Recognition of a Bacterial UPF0102 Protein by an Antibody Fv

The binder covered an arginine- and lysine-rich surface of the bacterial UPF0102 protein AUK12_02050, where a strand and its adjoining loop lay beside a helix. Aromatic and aliphatic side chains sat among the positive charges.

Target sequence: MDSTGSFGEKEAEKYLTKIGYSILYRNFRSRFGEIDIIAKNGGQVVFVEVKTRTQEMFGTPLEAITPQKIRKIIKTAQYYILRNNISDYRFDAIEVQLGAREILINHIKNITF

Starting Fv: VH: EVQLVESGGGLVQPGGSLRLSCAASGFTFSSYKMHWVRQAPGKGLEWVAYINPSDGYTYYADSVKGRFTISADTSKNTAYLQMNSLRAEDTAVYYCARDLYDDWGLTGGLGYWGQGTLVTVSS VL: DIQMTQSPSSLSASVGDRVTITCRASQSVLELLAWYQQKPGKAPKLLIYSASSLLSGVPSRFSGSRSGTDFTLTISSLQPEDFATYYCQQDFDQYLTFGQGTKVEIK

Computed backbone of the complex, before any changes:
């Protein structure tokens, strides 16, 4: 039985694959933190944060991402970049809304910190 | 004050087992990664393992993976190292250590150390 | 694994001398390098973290610097209590590694 977050990450992966991205890693972990999905779009590596919401959930994406979590994401990406000699990369966010009759994907490309 | 006190060391034969304990006080135990670092007689420092008590996530050096298990009991403010299938090269002083900063902050090295406990693996 | 190579492995110095110890990482570790002091029979003691940040309570004669993958610990004027073994350690990788140590002895 998958949790809501695990299901949302699987839906984000399906979406990324459908639009032509290659999935390199899921739940990539370093001593600094974790990145939900690492993907590749053409020659560019894309670090993806996935946020899953149901109709009952409240809050905003900004309230769910603390400065501490942002630092962990950045340090984990730097670890991957150095280990894999990556020169072309970006950060994206994907919001997955789980509705009663449908799943909605909001893909925010090239977020800045 | 932050204190870390190791116990459980001793003499053991090859193939045997020991469990080390690291009793912690003076800080919020669940907020900090805990490490084991060992030092063979006359040799340098070797990192062994760490645990993040908040989520139970662990990492191990290749030299001990599959034989050693790090764990934590937050209700007792204690980290453990279960050592199985011990070999002569595991002979060392074993230190427990804590990260300088908690998990929400910067990384900063191993800020606090216990006094160490000696493990001798010998026939 | 990331290898940390210290130089020299030992040195002899007099009180008042300027002492420099170097540590080279086999690949980039950013600034995430720590320096430790260890006296015989004692646990290691953290001196410097993040390459150059001096831990509170450590004397100001200790300093650290970074140039790429090369890191330096400097003791500006050696004191009697500074005769010890010094270790560098990268904390960038999930598999932490230490340098082999540098023993500083009295001349």
């Amino acid at each position: 039985m998958d949790s809501t977050g695990s299901f949302g990450e699987k839906e984000a992966e399906k979406y990324l694959t459908k639009i032509g991205y290659s999935i390199l890693y899921r739940n990539f972990r370093s001593r600094f933190g974790e990145i939900d999905i690492i993907a590749k779009n053409g020659g560019q590596v894309v670090f993806v944060e996935v946020k899953t919401r149901t109709q009952e959930m409240f809050g905003t994406p900004l309230e769910a991402i603390t400065p501490q979590k942002i630092r962990k994401i950045i340090k984990t990406a730097q670890y991957y970049i150095l280990r894999n000699n990556i020169s072309d990369y970006r950060f994206d966010a994907i919001e997955v809304q789980l509705g009663a009759r449908e799943i909605l994907i909001n893909h925010i490309k090239n977020i800045t910190f | 004050e932050v204190q870390l006190v190791e116990s459980g060391g001793g003499l053991v034969q090859p193939g045997g087992s020991l469990r080390l304990s690291c009793a912690a006080s003076g800080f919020t135990f669940s907020s900090y990664k805990m490490h084991w670092v060992r030092q063979a007689p006359g040799k340098g420092l070797e990192w062994v393992a760490y645990i993040n008590p908040s989520d139970g996530y662990t990492y191990y050096a290749d030299s001990v993976k599959g034989r050693f298990t790090i764990s934590a009991d937050t209700s007792k403010n204690t980290a453990y190292l279960q050592m199985n299938s011990l070999r002569a090269e595991d002979t060392a002083v074993y230190y427990c250590a804590r990260d300088l900063y908690d998990d929400w902050g910067l990384t900063g090295g191993l800020g606090y150390w216990g006094q160490g406990t000696l493990v001798t693996v010998s026939s | 694994d990331i290898q940390m190579t210290q130089s020299p492995s030992s040195l002899s110095a007099s009180v008042g001398d300027r002492v420099t110890i170097t540590c080279r990482a086999s690949q980039s570790v950013l600034e995430l390098l720590a320096w430790y002091q260890q006296k015989p029979g004692k646990a290691p003691k953290l001196l410097i973290y993040s390459a150059s940040s001096l831990l509170s309570g450590v004397p100001s004669r200790f300093s650290g610097s970074r140039s790429g993958t090369d890191f330096t610990l400097t003791i500006s004027s050696l004191q009697p209590e500074d005769f010890a073994t010094y270790y560098c350690q990268q904390d960038f990788d999930q598999y932490l590694t230490f340098g082999q140590g540098t023993k500083v002895e009295i001349k």

HC and LC denote the binder's heavy and light chains, and residues without either label belong to the target. Numbering is sequential along each chain. All structures and outcomes came from computational prediction of the interface, and none was measured.

Initially, salt bridges joined HC Asp55 to Arg29, HC Asp99 to Arg31, HC Asp103 to Lys72, LC Glu31 to Lys75 and LC Asp93 to Arg83. Each round mutated the working design, the best found so far, and was compared with it.

1. After HC p.Thr107Pro + LC p.Asp91Ser, the binder was predicted to bind more loosely. HC Thr107 in CDR-H3 had grazed Arg31, while LC Asp91 in CDR-L3 had hydrogen-bonded to it through the binder's backbone. The variant could not be placed reliably. Proline may have distorted its loop, or the lost negative charge may have mattered.

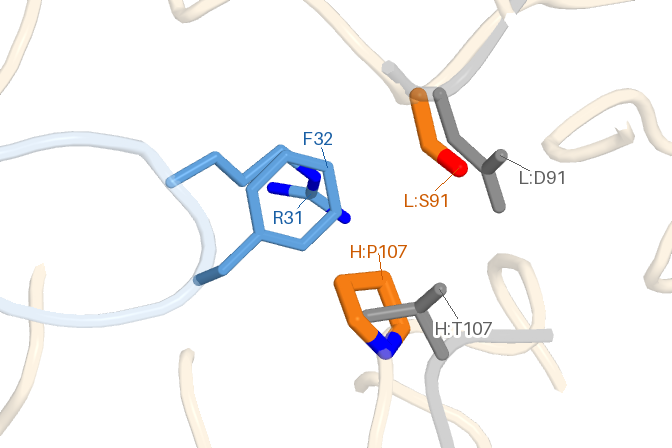
HC p.Thr107Pro + LC p.Asp91Ser near Arg31 and Phe32, with old side chains gray, new ones orange and target residues blue. The close-ups each come from a single predicted structure, whose polar contacts are dashed; only those that persist from model to model count as bonds in the text.

2. The binder bearing LC p.Gln94His far outperformed the working design in prediction, and replaced it. The CDR-L3 glutamine had only brushed Arg31 and Tyr79. Histidine hydrogen-bonded to the backbone of Arg29 and lay against Arg29, Ser30 and Tyr79, while LC Leu96 gained contact with Arg31. A flat, polar ring apparently suited this junction of strand and helix.

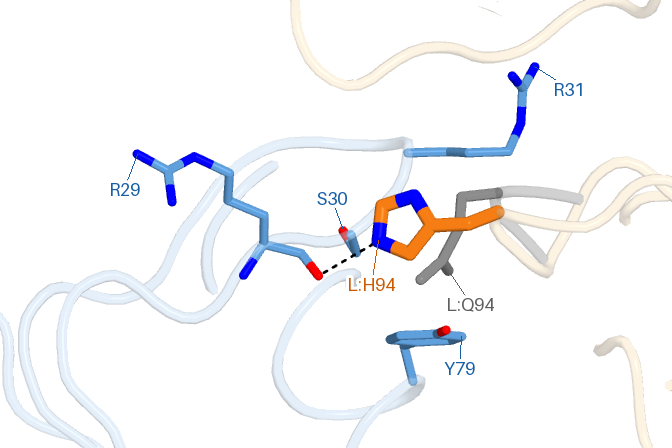
LC p.Gln94His with Arg29, Ser30, Arg31 and Tyr79.

3. HC p.Lys33Gln + LC p.Asp93Glu amounted to a neutral change for predicted binding and was not kept. In CDR-H1, glutamine preserved lysine's hydrogen bond to the Arg31 backbone and added one to its side chain. In CDR-L3, glutamate retained the bonds to Tyr79 and Arg83. LC Asp91 gained a salt bridge to Arg31, but HC Thr107 and LC Phe92 lost their packing against Phe32, perhaps cancelling the gains.

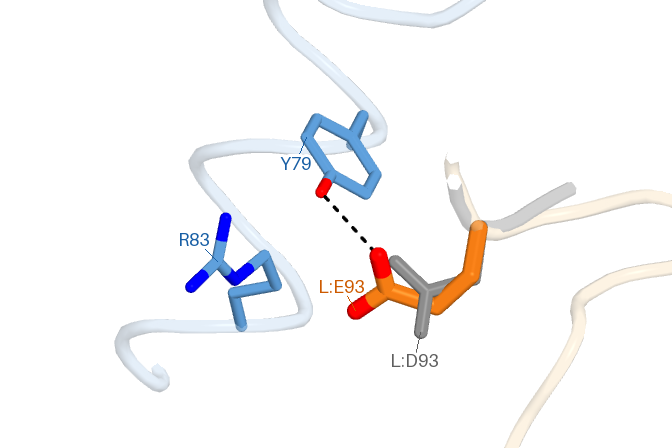
LC p.Asp93Glu with Tyr79 and Arg83.

4. After HC p.Tyr57Glu + HC p.Tyr59Asp, modelled binding was much looser. In CDR-H2, HC Tyr57 had rested against Arg29 and hydrogen-bonded to it, while HC Tyr59 had skimmed it. No dependable complex emerged, suggesting that extra acids could not replace aromatic surface, even beside an arginine.

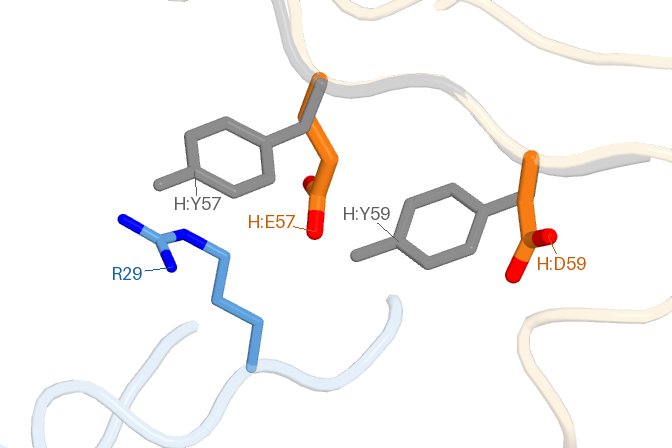
HC p.Tyr57Glu + HC p.Tyr59Asp near Arg29, overlaid on the earlier design's pose.

5. The binder bearing HC p.Asp99Asn was predicted to fall far short of the working design. The CDR-H3 aspartate had formed a salt bridge with Arg31, whereas asparagine made no lasting contact. HC Thr107 also lost its packing against Phe32, and a new bridge from LC Asp91 to Arg31 did not compensate. Because asparagine nearly matches aspartate in shape, the missing charge was the probable cause.

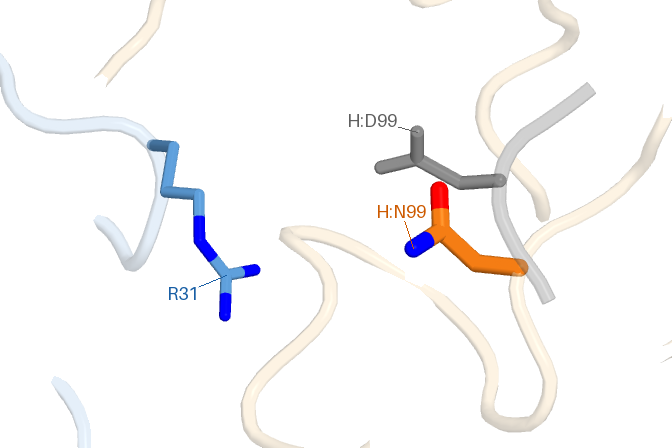
HC p.Asp99Asn with Arg31.

6. HC p.Tyr59Phe + HC p.Leu106Glu counted as neutral for computed binding and was set aside. The old residues had made glancing contacts with Arg29 and Arg71, respectively, and neither replacement engaged the target consistently. The backbone of HC Trp104 gained a hydrogen bond to Arg71. Both mutated positions seemed peripheral in this design.

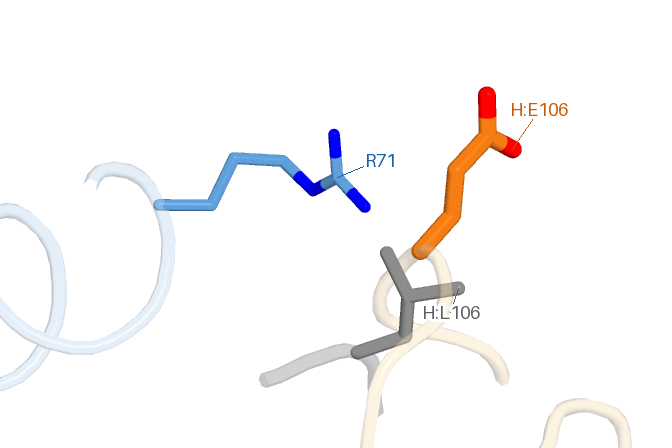
HC p.Leu106Glu with Arg71.

7. After HC p.Tyr57Asn + LC p.Leu32Ile, the binder was expected to bind far more loosely. The tyrosine had supported Arg29, and the CDR-L1 leucine had lain against Phe32. The variant's position on the target was uncertain. Loss of the ring echoed round 4, although isoleucine's different branching might also have contributed.

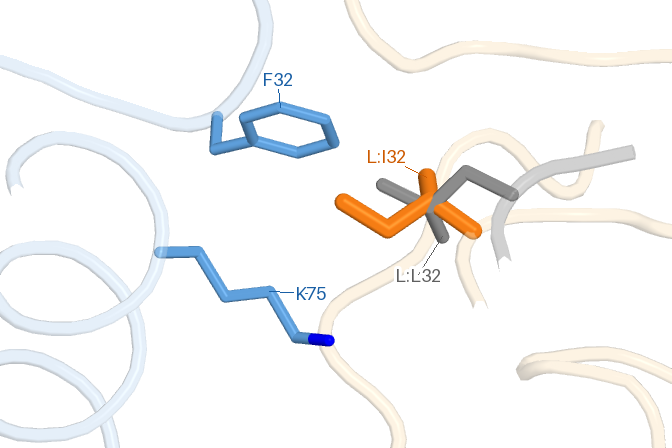
LC p.Leu32Ile with Phe32 and Lys75.

8. The binder bearing HC p.His35Lys + LC p.Asp91Glu + LC p.Asp93Thr greatly underperformed the working design in prediction. HC His35 in CDR-H1 had lightly touched Arg31, LC Asp91 had hydrogen-bonded to it, and LC Asp93 had held Tyr79 and Arg83. No reliable arrangement was found. Adding a positive charge and removing a negative one plausibly disfavored this basic surface.

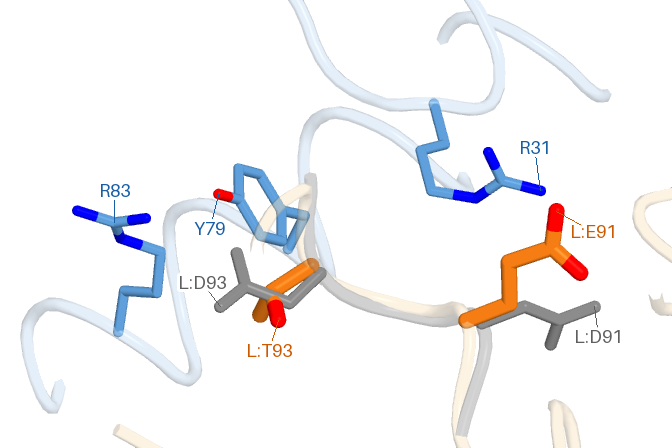
LC p.Asp91Glu + LC p.Asp93Thr near Arg31, Tyr79 and Arg83, overlaid on the earlier design's pose.

9. LC p.Asp93Gln was a large downgrade to predicted binding. Aspartate had supplied a hydrogen bond to Tyr79 and a salt bridge to Arg83, and with glutamine the complex was poorly defined. Since the similarly sized glutamate had been tolerated in round 3, charge appeared more important here than length.

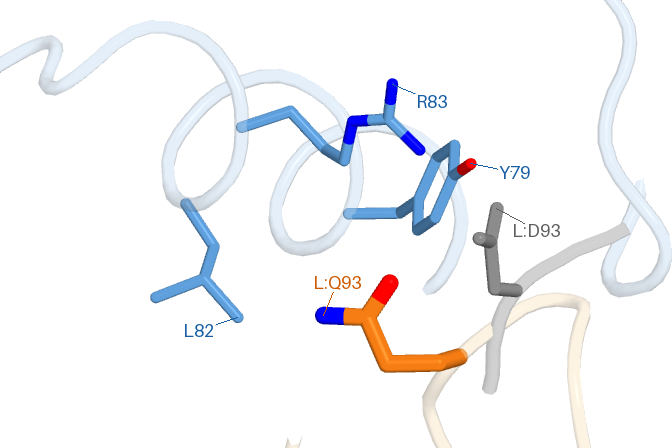
LC p.Asp93Gln with Tyr79, Leu82 and Arg83.

10. After HC p.Thr107Tyr + LC p.His94Thr, computed binding was much weaker. HC Thr107 had nestled against Arg31 and Phe32, and LC His94 had spanned Arg29, Ser30 and Tyr79. The new contacts could not be established. Threonine probably lacked histidine's reach, and the bulky tyrosine may have crowded the target's loop.

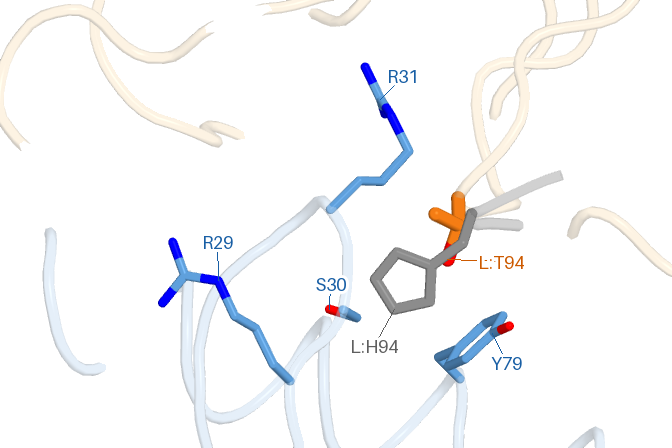
LC p.His94Thr with Arg29, Ser30, Arg31 and Tyr79.

11. The binder bearing HC p.Tyr50Arg + HC p.Tyr57Phe + HC p.Gly105Asp was predicted to trail the working design by a wide margin. The CDR-H2 tyrosines had flanked Arg31 and Arg29, respectively, while the CDR-H3 glycine had skirted Phe32, Arg71 and Lys72. Without a trustworthy structure, charge repulsion, the missing hydroxyl and loop strain all remained possible causes.

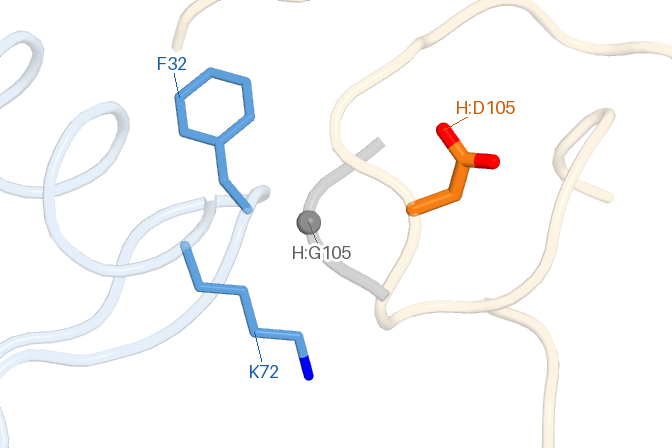
HC p.Gly105Asp near Phe32 and Lys72, overlaid on the earlier design's pose.

12. HC p.Trp104Glu + LC p.Leu32Tyr was an upgrade to modelled binding and was carried forward. The CDR-H3 tryptophan had only brushed Phe32, Gln68, Arg71 and Lys72. Glutamate settled against Gln68 and hydrogen-bonded through its backbone to Arg71. Tyrosine kept leucine's contact with Phe32 and added a hydrogen bond to Lys75. Both replacements seemed suited to the basic helix, but their contributions were not separated.

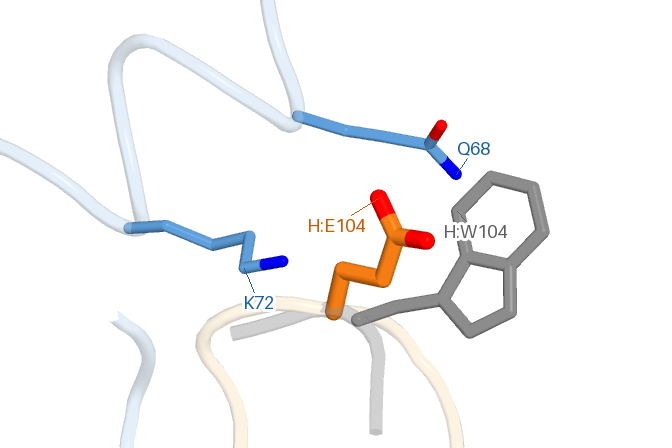
HC p.Trp104Glu with Gln68 and Lys72.

13. After HC p.Glu104Asp, the binder was expected to bind about as before, and glutamate stayed. Aspartate retained the Gln68 contact and the backbone hydrogen bond to Arg71, and added a salt bridge to that arginine. The cost of stripping water from the paired charges may have offset their attraction.

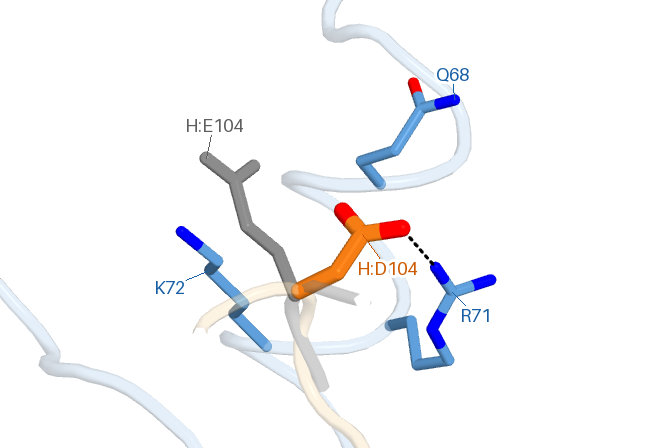
HC p.Glu104Asp with Gln68, Arg71 and Lys72.

14. The binder bearing HC p.Lys33Gln + HC p.Leu100His + HC p.Gly111Glu outperformed the working design in prediction and succeeded it. Glutamine again added a hydrogen bond to Arg31, as did HC His35. HC Leu106 closed against Arg31 and HC Glu104 against Arg71, while HC Thr107 lost its packing with Phe32. The two mutated CDR-H3 positions had no consistent target contact before or after, so any effect of theirs was presumably indirect. Glutamine, also part of the neutral round 3, could not be credited alone.

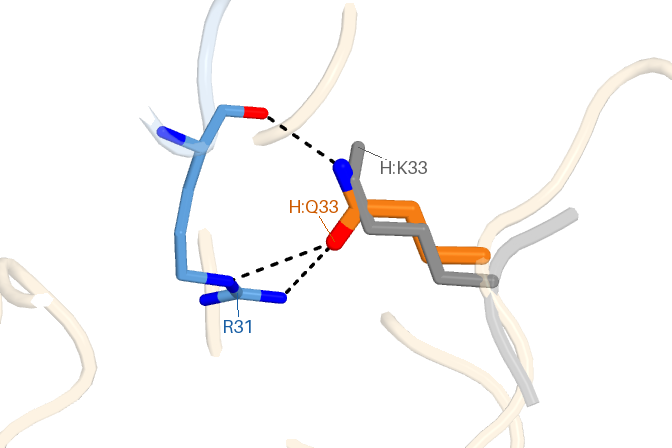
HC p.Lys33Gln with Arg31.

15. HC p.Leu106Arg was a downgrade to predicted binding. Leucine had by now been lying against Arg31 and Phe32, whereas arginine merely grazed Lys75. LC Tyr32 gained packing with Lys75, but Arg31 lost its bonds to HC His35 and HC Asp99. Exchanging a nonpolar neighbor for a positive one probably unsettled the site around Arg31.

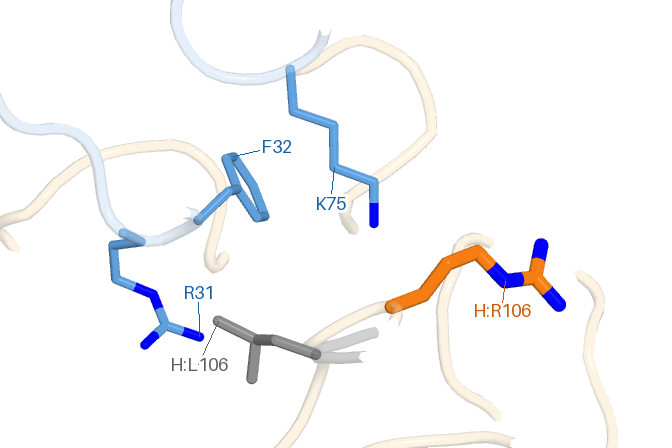
HC p.Leu106Arg with Arg31, Phe32 and Lys75.

16. After HC p.Tyr57Ser + HC p.Asp103Tyr + HC p.Leu106Asn, modelled binding was far looser. Serine scarcely reached Arg29, the new CDR-H3 tyrosine lost aspartate's faint contact with Arg71, and asparagine left Arg31 and Phe32 to skim Arg71 and Lys75. Arg31 again lost HC His35 and HC Asp99 as partners, though it gained a salt bridge with LC Asp91. Reduced packing around Arg29 and Arg31 offered a plausible explanation, without singling out one mutation.

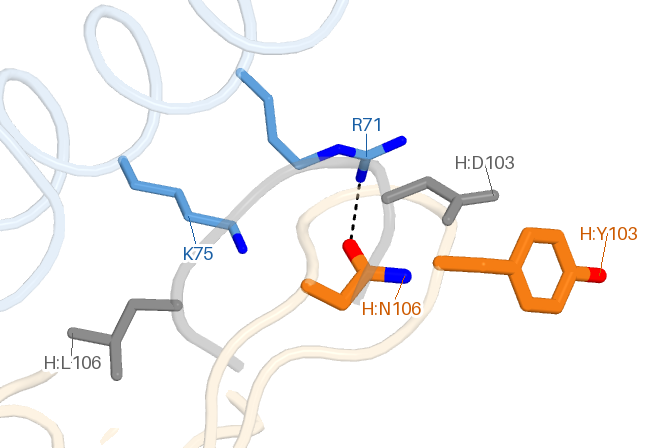
HC p.Asp103Tyr + HC p.Leu106Asn near Arg71 and Lys75, with the old binder overlaid on the new pose.

The best design came from round 14 and was predicted to bind far better than the start, with a confidently modelled interface. It carried HC p.Lys33Gln + HC p.Leu100His + HC p.Trp104Glu + HC p.Gly111Glu + LC p.Leu32Tyr + LC p.Gln94His.

Final Fv: VH: EVQLVESGGGLVQPGGSLRLSCAASGFTFSSYQMHWVRQAPGKGLEWVAYINPSDGYTYYADSVKGRFTISADTSKNTAYLQMNSLRAEDTAVYYCARDHYDDEGLTGGLEYWGQGTLVTVSS VL: DIQMTQSPSSLSASVGDRVTITCRASQSVLEYLAWYQQKPGKAPKLLIYSASSLLSGVPSRFSGSRSGTDFTLTISSLQPEDFATYYCQQDFDHYLTFGQGTKVEIK

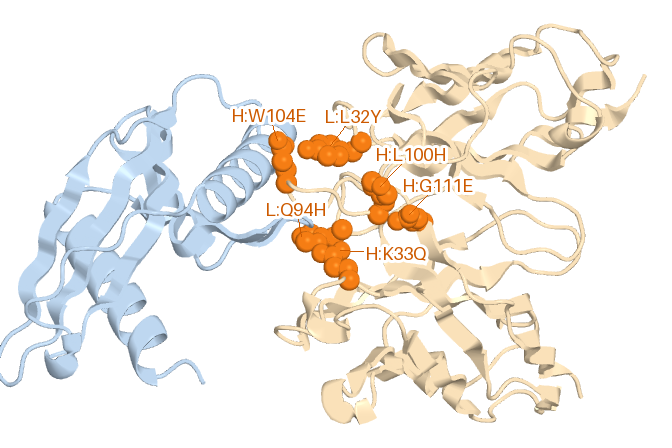
The whole final complex, with the target pale blue, the binder pale orange and side chains that differ from the start as orange spheres.

The predictions favored a binder that enclosed Arg31 with an acid at HC 99, hydrogen-bonding side chains at HC 33 and HC 35, and packing from HC Tyr50, HC Leu106 and LC Leu96. They also favored an acid at LC 93 for Tyr79 and Arg83, and histidine at LC 94 between strand and helix. Tyrosine at HC 57 beside Arg29, tyrosine at LC 32 beside Phe32 and either acid at HC 104 appeared preferable, although that evidence came from combined mutations. The changes to avoid were neutralizing HC Asp99 or LC Asp93, adding positive charge near Arg31, and giving up the rings beside Arg29, even for acids.